Shaping a nanobody against a bacterial pleckstrin homology domain

A phenylalanine sat in the loop at the very start of the target, a bacterial pleckstrin homology domain-containing protein, and the starting nanobody gathered residues from two of its binding loops around that one ring. A script then made replacements in the nanobody, and each mutant was compared with the parent, the best design up to that point. All structures and binding changes described here came from computation, with nothing measured at the bench.

The target sequence: MALFGNAHSIDPAQAQQEYARLLGQGEQVHAAYLLIRDTILFTDRRLILVDKQGITGKKTEYHSIPYRSITHFAVETAGHFDLDAELKIWLSGSQTPVQKTFTKGVDIYEVQAILTQFVAR

The starting nanobody: QVQLVESGGGSVQAGGSLRLSCAASGSTSSLHFVGWFRQAPGKEREGVAALRGIDLTAYYANSVKGRFTVSLDNAKNTVYLQMNSLKPEDTALYYCAAIYTPVGNPLRPEEYGYWGQGTQVTVSA

Residues are numbered sequentially along each chain, without an antibody numbering scheme. The phenylalanine was the target's F4. At the outset, the nanobody's CDR1 and CDR2 surrounded it, while CDR3 reached the target's helical residues Q14, E18 and Y19 and the stretch from L34 to T39.

1. Y114H changed a CDR3 tyrosine that hydrogen-bonded to the target's Q14 and E18 and lay against E18. The mutant was less likely to bind, by the model. It had no reliable pose, so its contacts could not be read. Histidine can form hydrogen bonds too, but it is shorter and may have fallen short of the helix.

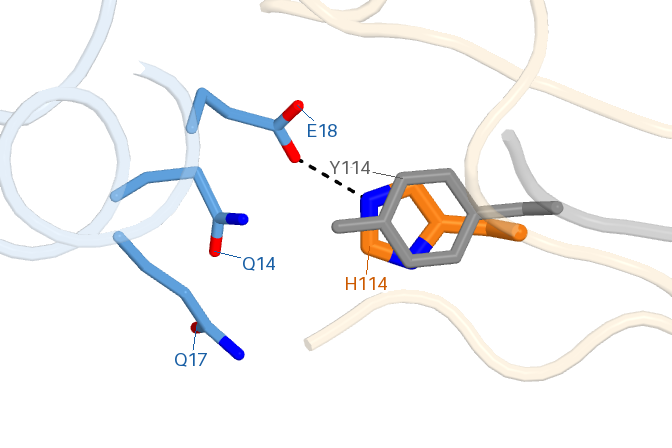
Y114H near the target's Q14, Q17 and E18, with the old side chain in gray, the new one in orange and target residues in blue. Dashes in these pictures mark polar contacts in a single prediction; some don't hold up in repeat predictions, and the text doesn't count them.

2. G104S added a small polar side chain in CDR3, where glycine only grazed the target's K52, T56 and G57. Predicted affinity was essentially unchanged, and the parent stayed. The serine rested against the target's G57, a contact that apparently added little.

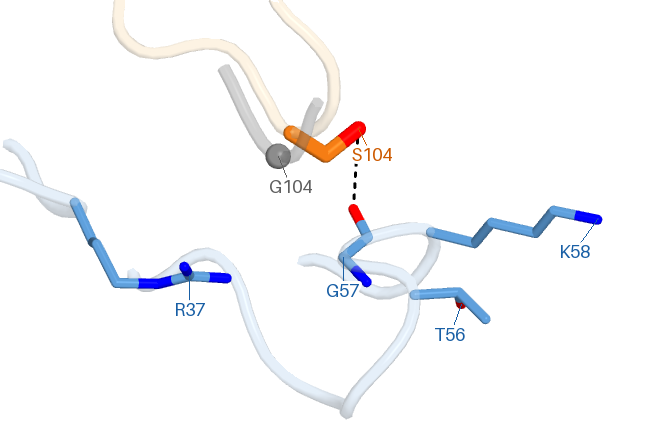
G104S beside the target's R37, T56, G57 and K58.

3. S29L/L56F/Y114W enlarged a residue in each CDR. S29 made backbone hydrogen bonds with the target's G5 and N6, L56 leaned on its F4, and Y114 bonded to its Q14 and E18. The predicted effect was negative, and no dependable pose emerged. Added bulk may have crowded the interface, though no single replacement could be blamed.

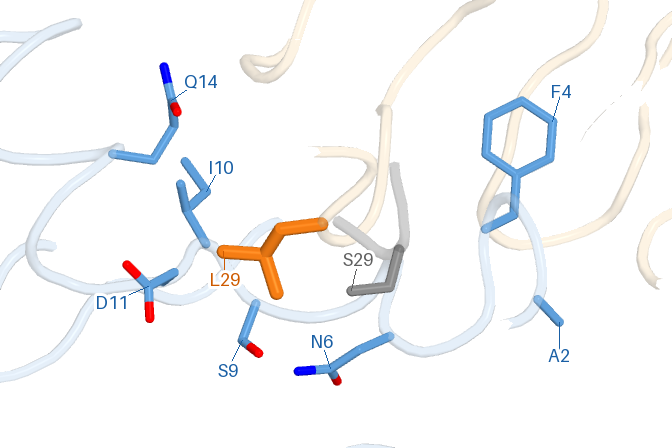
S29L laid onto the parent's pose, near the target's F4, N6, S9 and I10.

4. G104N put an amide at the CDR3 glycine that brushed the target's K52, T56 and G57. The mutant was about as likely to bind as the parent, by the model, and was not kept. Asparagine hydrogen-bonded to the target's R37 and touched G57. Exposed hydrogen bonds often just replace bonds to water, which could explain why neither polar residue helped here.

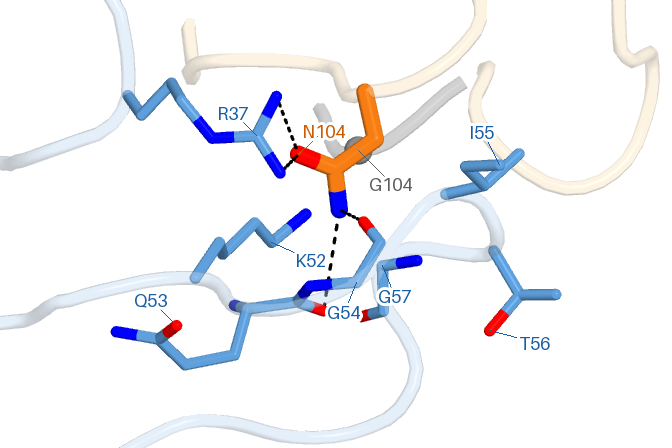
G104N with the target's R37, K52, T56 and G57.

5. P102G removed a CDR3 proline that nestled against the target's L34, R37, D38 and T39. This was predicted to impair binding, and the model found no convincing placement. Glycine offers neither proline's nonpolar surface nor its stiff backbone, so the loop probably lost both packing and shape.

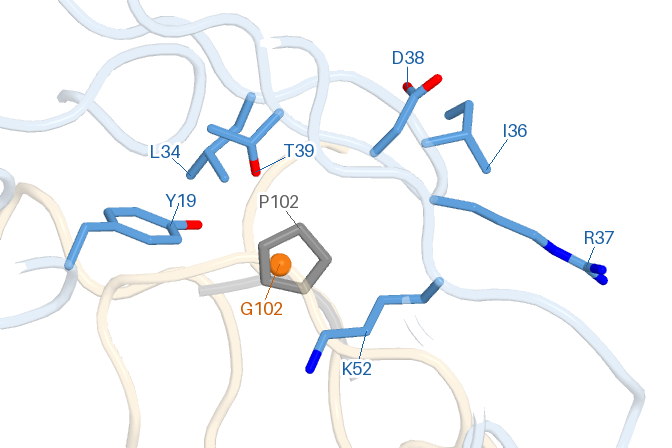
P102G among the target's L34, R37, D38 and T39.

6. S29R replaced the CDR1 serine that lay against the target's G5 and paired through its backbone with G5 and N6. Predicted affinity decreased, and the pose became uncertain. Arginine has the same backbone groups, so the likely problem was fitting a long, charged side chain where the two chains ran so close.

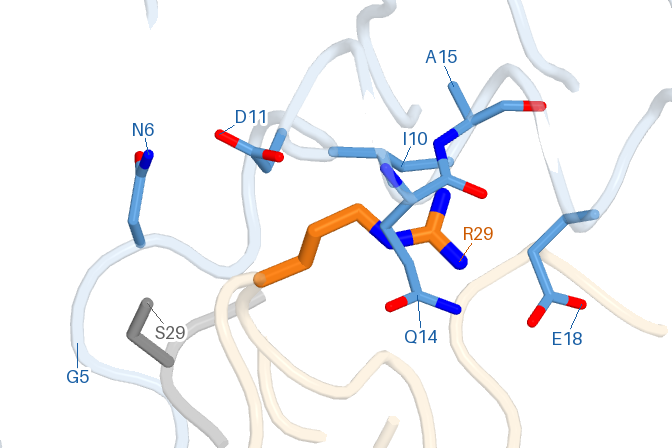
S29R laid onto the parent's pose, near the target's G5, N6, D11 and Q14.

7. V34W/G53P/G104D touched all three CDRs. The nanobody's V34 sat against the target's F4, G53 skimmed F4 and A7, and G104 made only glancing contact with the target's K52, T56 and G57. Together they were predicted to impair binding, leaving no trustworthy pose. Tryptophan might have crowded F4, or proline might have bent CDR2, but the effects could not be separated.

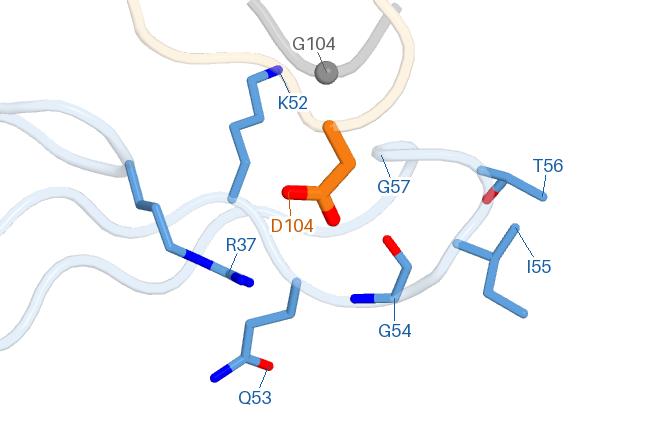
G104D near the target's R37, K52, T56 and G57.

8. D55T/Y100I/P102K altered a CDR2 aspartate that just reached the target's I36, along with two CDR3 residues: Y100, against the target's Q14 and E18, and P102, against its L34 and R37 to T39. By the model, this mutant was less likely to bind, and its position was unresolved. Losing the proline again was a plausible contributor, given mutant 5.

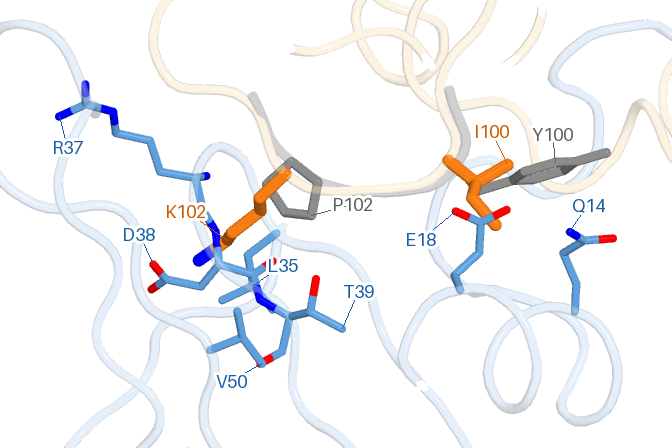
P102K and Y100I laid onto the parent's pose, with the target's Q14, E18, R37 and D38.

9. V103F enlarged a CDR3 valine that had only a faint contact with the target's K52. Predicted affinity increased, and this mutant became the parent. The ring settled against the target's I10, Q14, E18 and Y19, probably covering a patch that valine could not reach. The interface also shifted. The nanobody's H32 left the target's L34, moved against A7 and hydrogen-bonded to the backbone of A7 and S9. The nanobody's Q1 lost its bond to the target's Q17, and Y100 its contact with Q14.

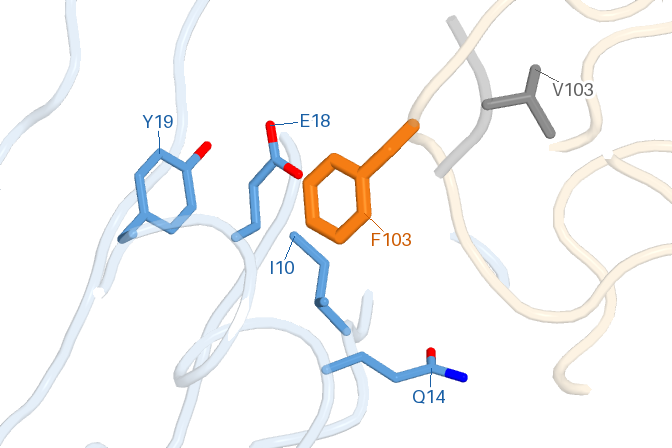
V103F with the target's I10, Q14, E18 and Y19, the earlier nanobody laid onto the mutant's pose.

10. F33R/V34I/I54L combined two CDR1 replacements with one in CDR2. F33 hardly met the target's F4, V34 pressed on it, and I54 now lay against the target's L34 and L35. The predicted effect was strongly positive, and all three went into the new parent. R33 stayed marginal, but I34 reached both L3 and F4 of the target, and L54 spread across its H8, L34, L35, I36 and T103. The nanobody's R52 also gained a hydrogen bond to the target's L35 backbone. Closer nonpolar packing was a likely reason, although no replacement was tested alone.

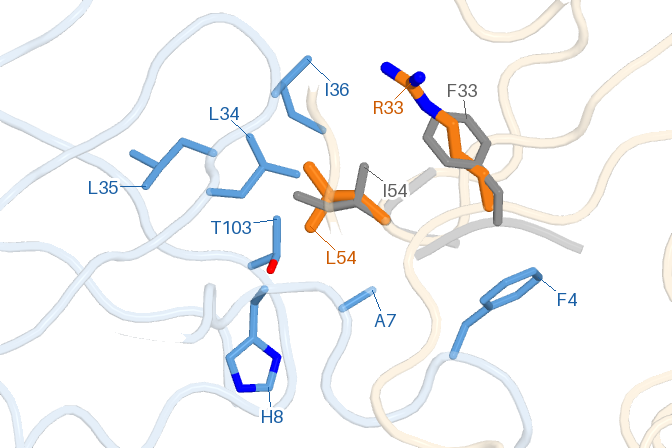
I54L and F33R with the target's F4, H8, L34, L35, I36 and T103.

11. I34L/G53A/F103Y made three chemically modest changes. The nanobody's I34 contacted the target's L3 and F4, G53 grazed F4 and A7, and F103 rested on I10, E18 and Y19. Predicted affinity decreased sharply, with no credible pose. A shifted branch, an added methyl or an added hydroxyl could each upset a snug fit, and the culprit remained unknown.

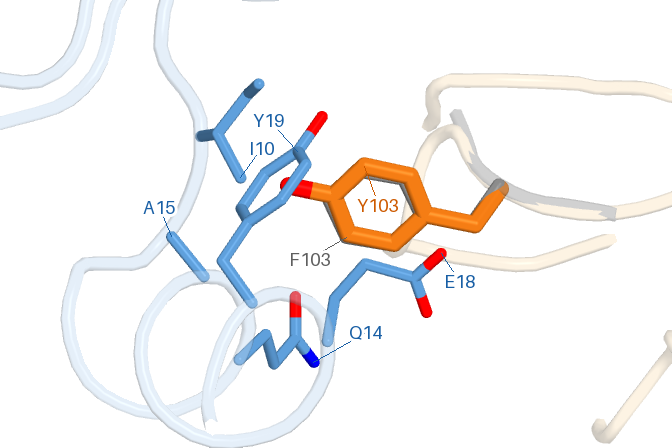
F103Y laid onto the parent's pose, beside the target's I10, Q14, E18 and Y19.

12. L31F put an aromatic ring in place of a CDR1 leucine that touched the target's F4. The mutant was less likely to bind, by the model. F31 reached both L3 and F4, but the nanobody's framework residue N77 no longer packed against the target's L3, and its T101 came away from Q14. The larger ring seemed to gain one contact by displacing others.

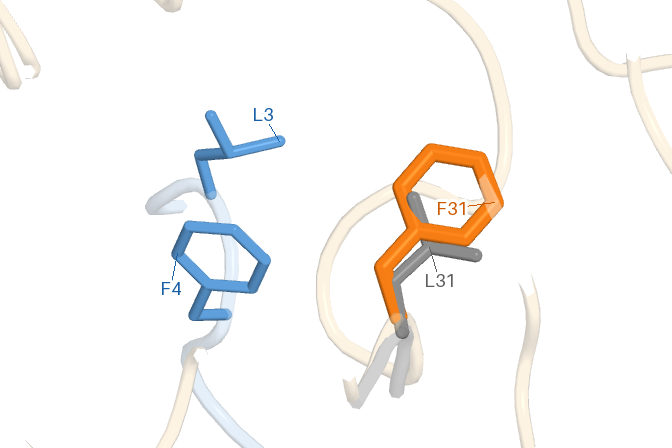
L31F next to the target's L3 and F4.

13. I34N/R52I/F103L changed the nanobody's I34, against the target's L3 and F4; its R52, hydrogen-bonded to the backbone of L35 and I36; and its F103, against I10, E18 and Y19. The predicted effect was strongly negative, and the model could not settle on a pose. Each replacement had a plausible cost: a polar group in a greasy spot, lost hydrogen bond donors, or less surface against the helix.

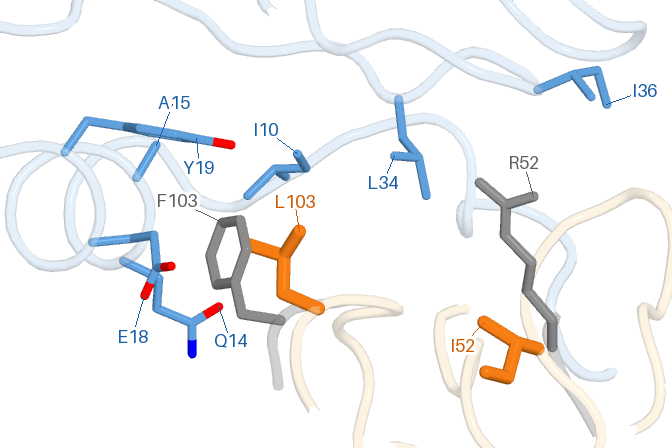
F103L and R52I laid onto the parent's pose, with the target's I10, E18, Y19, L34 and I36.

14. D55G stripped the side chain from the CDR2 aspartate, which by now lay against the target's I36. It was predicted to impair binding severely. Glycine scarcely reached I36, and the nanobody's T101 lost touch with the target's Q14. These small changes did not explain so large an effect; perhaps aspartate helped hold CDR2 in shape.

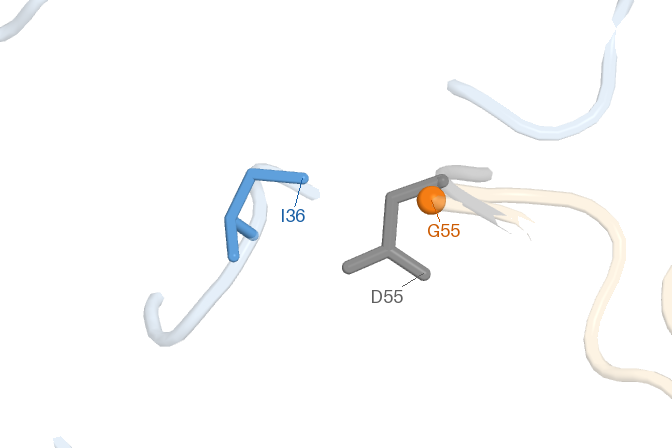
D55G beside the target's I36.

15. D55V offered a nonpolar side chain in place of the same aspartate against the target's I36. Predicted affinity decreased steeply. Valine made little contact with I36, the nanobody's R52 lost both backbone hydrogen bonds, and L54 also slipped off I36. With the glycine result, this suggested that aspartate mattered for organizing the loop more than for its own packing.

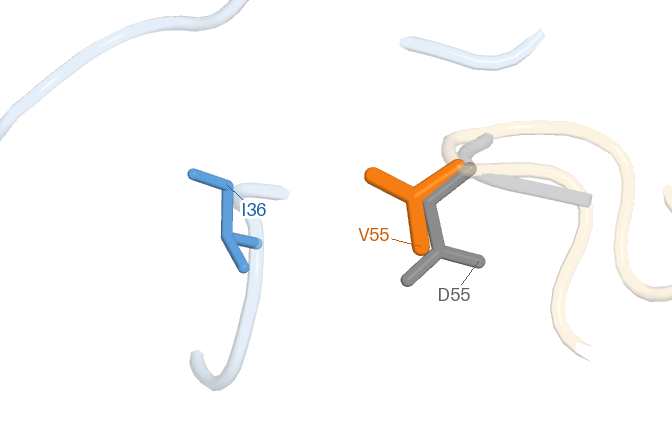
D55V beside the target's I36.

16. S29T/D55R/P102W replaced S29, which touched the target's M1 and paired with its G5 and N6 backbone; D55, against its I36; and P102, now against its I10 and L34. The mutant was far less likely to bind, by the model, and had no reliable pose. All three positions had already proved sensitive to single replacements, so any could have contributed.

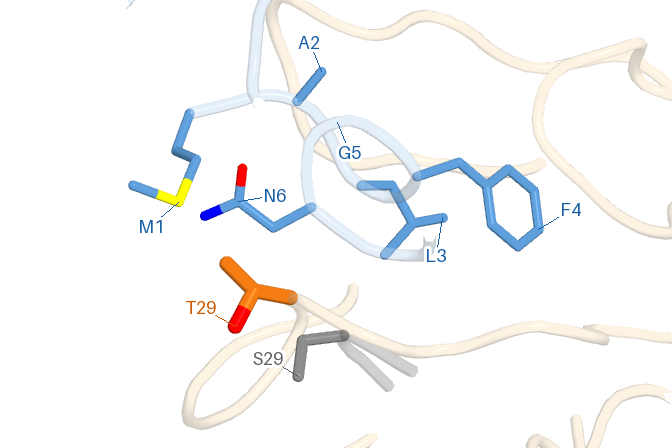
S29T along the target's first residues, M1 to N6.

17. S29G/R33Y/D55N changed the serine at the target's M1, G5 and N6, the CDR1 arginine at the fringe of F4, and the aspartate against I36. The predicted effect was heavily negative, with the pose left in doubt. Asparagine keeps aspartate's shape without its charge, but the accompanying replacements prevented any conclusion about that charge.

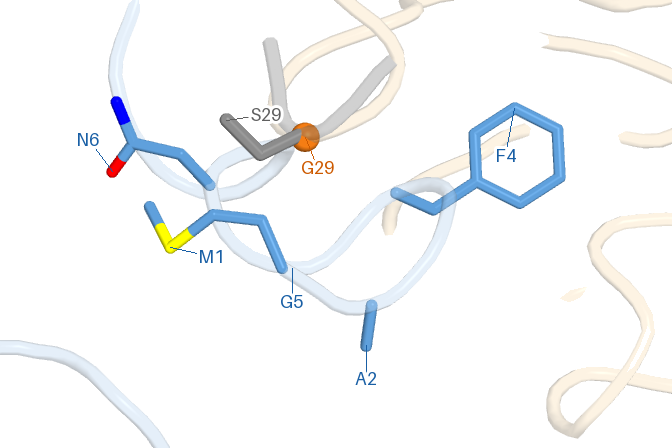
S29G laid onto the parent's pose, with the target's M1, F4, G5 and N6.

18. R52M replaced the CDR2 arginine that hydrogen-bonded to the backbone of the target's L35 and I36. This was predicted to impair binding greatly. Methionine kept no consistent contact with the target, and the nanobody's T101 lost its contact with Q14. Methionine is long and flexible like arginine, but its side chain donates no hydrogen bonds, which probably cost CDR2 an anchor.

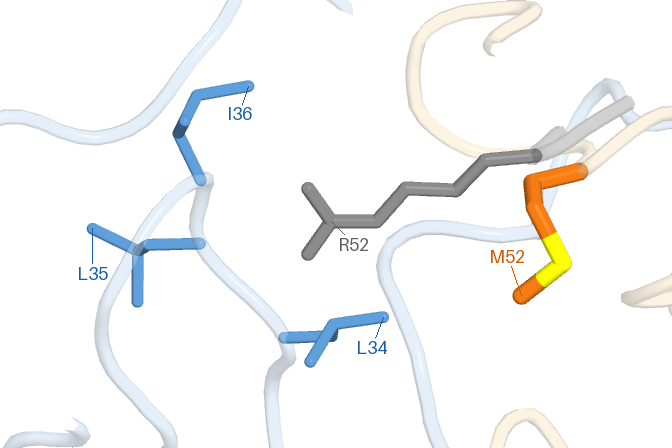
R52M near the target's L34, L35 and I36.

The best design overall was mutant 10, carrying F33R/V34I/I54L/V103F. It was far more likely to bind than the start, by the model, although its predicted interface was only moderately confident.

The final nanobody: QVQLVESGGGSVQAGGSLRLSCAASGSTSSLHRIGWFRQAPGKEREGVAALRGLDLTAYYANSVKGRFTVSLDNAKNTVYLQMNSLKPEDTALYYCAAIYTPFGNPLRPEEYGYWGQGTQVTVSA

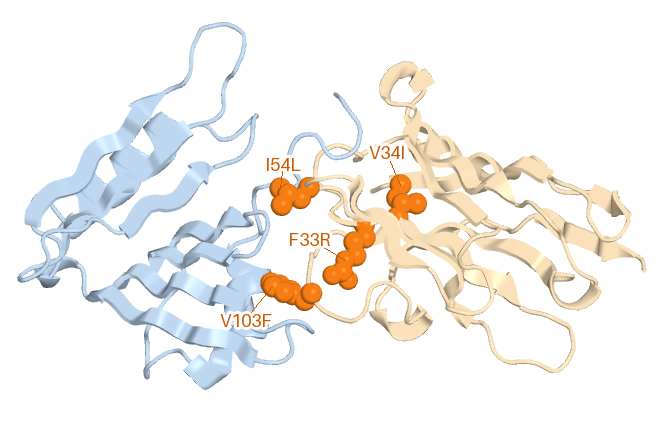
The whole final complex, with the target in pale blue, the nanobody in pale orange and the side chains that differ from the start as orange spheres.

For this target, the predictions favored fitted nonpolar packing in three places. The target's L3 and F4 were cradled by the nanobody's aliphatic L31, I34, L56 and L72. Its I10, E18 and Y19 took a phenylalanine at nanobody position 103, with P102 alongside. Its H8, L34 to I36 and T103 took a leucine at position 54, though that leucine and I34 were only supported as part of a group.

The favored polar contacts went mostly to the target's backbone: T28 and S29 paired with F4 to N6, H32 bonded to A7 and S9, and R52 held L35 and I36, apparently helped by D55. The predictions argued against arginine at nanobody position 29, phenylalanine at 31, and giving up R52 or D55. In the starting pose, they also disfavored glycine at 102 and histidine at 114, while small polar side chains at 104 made no appreciable difference.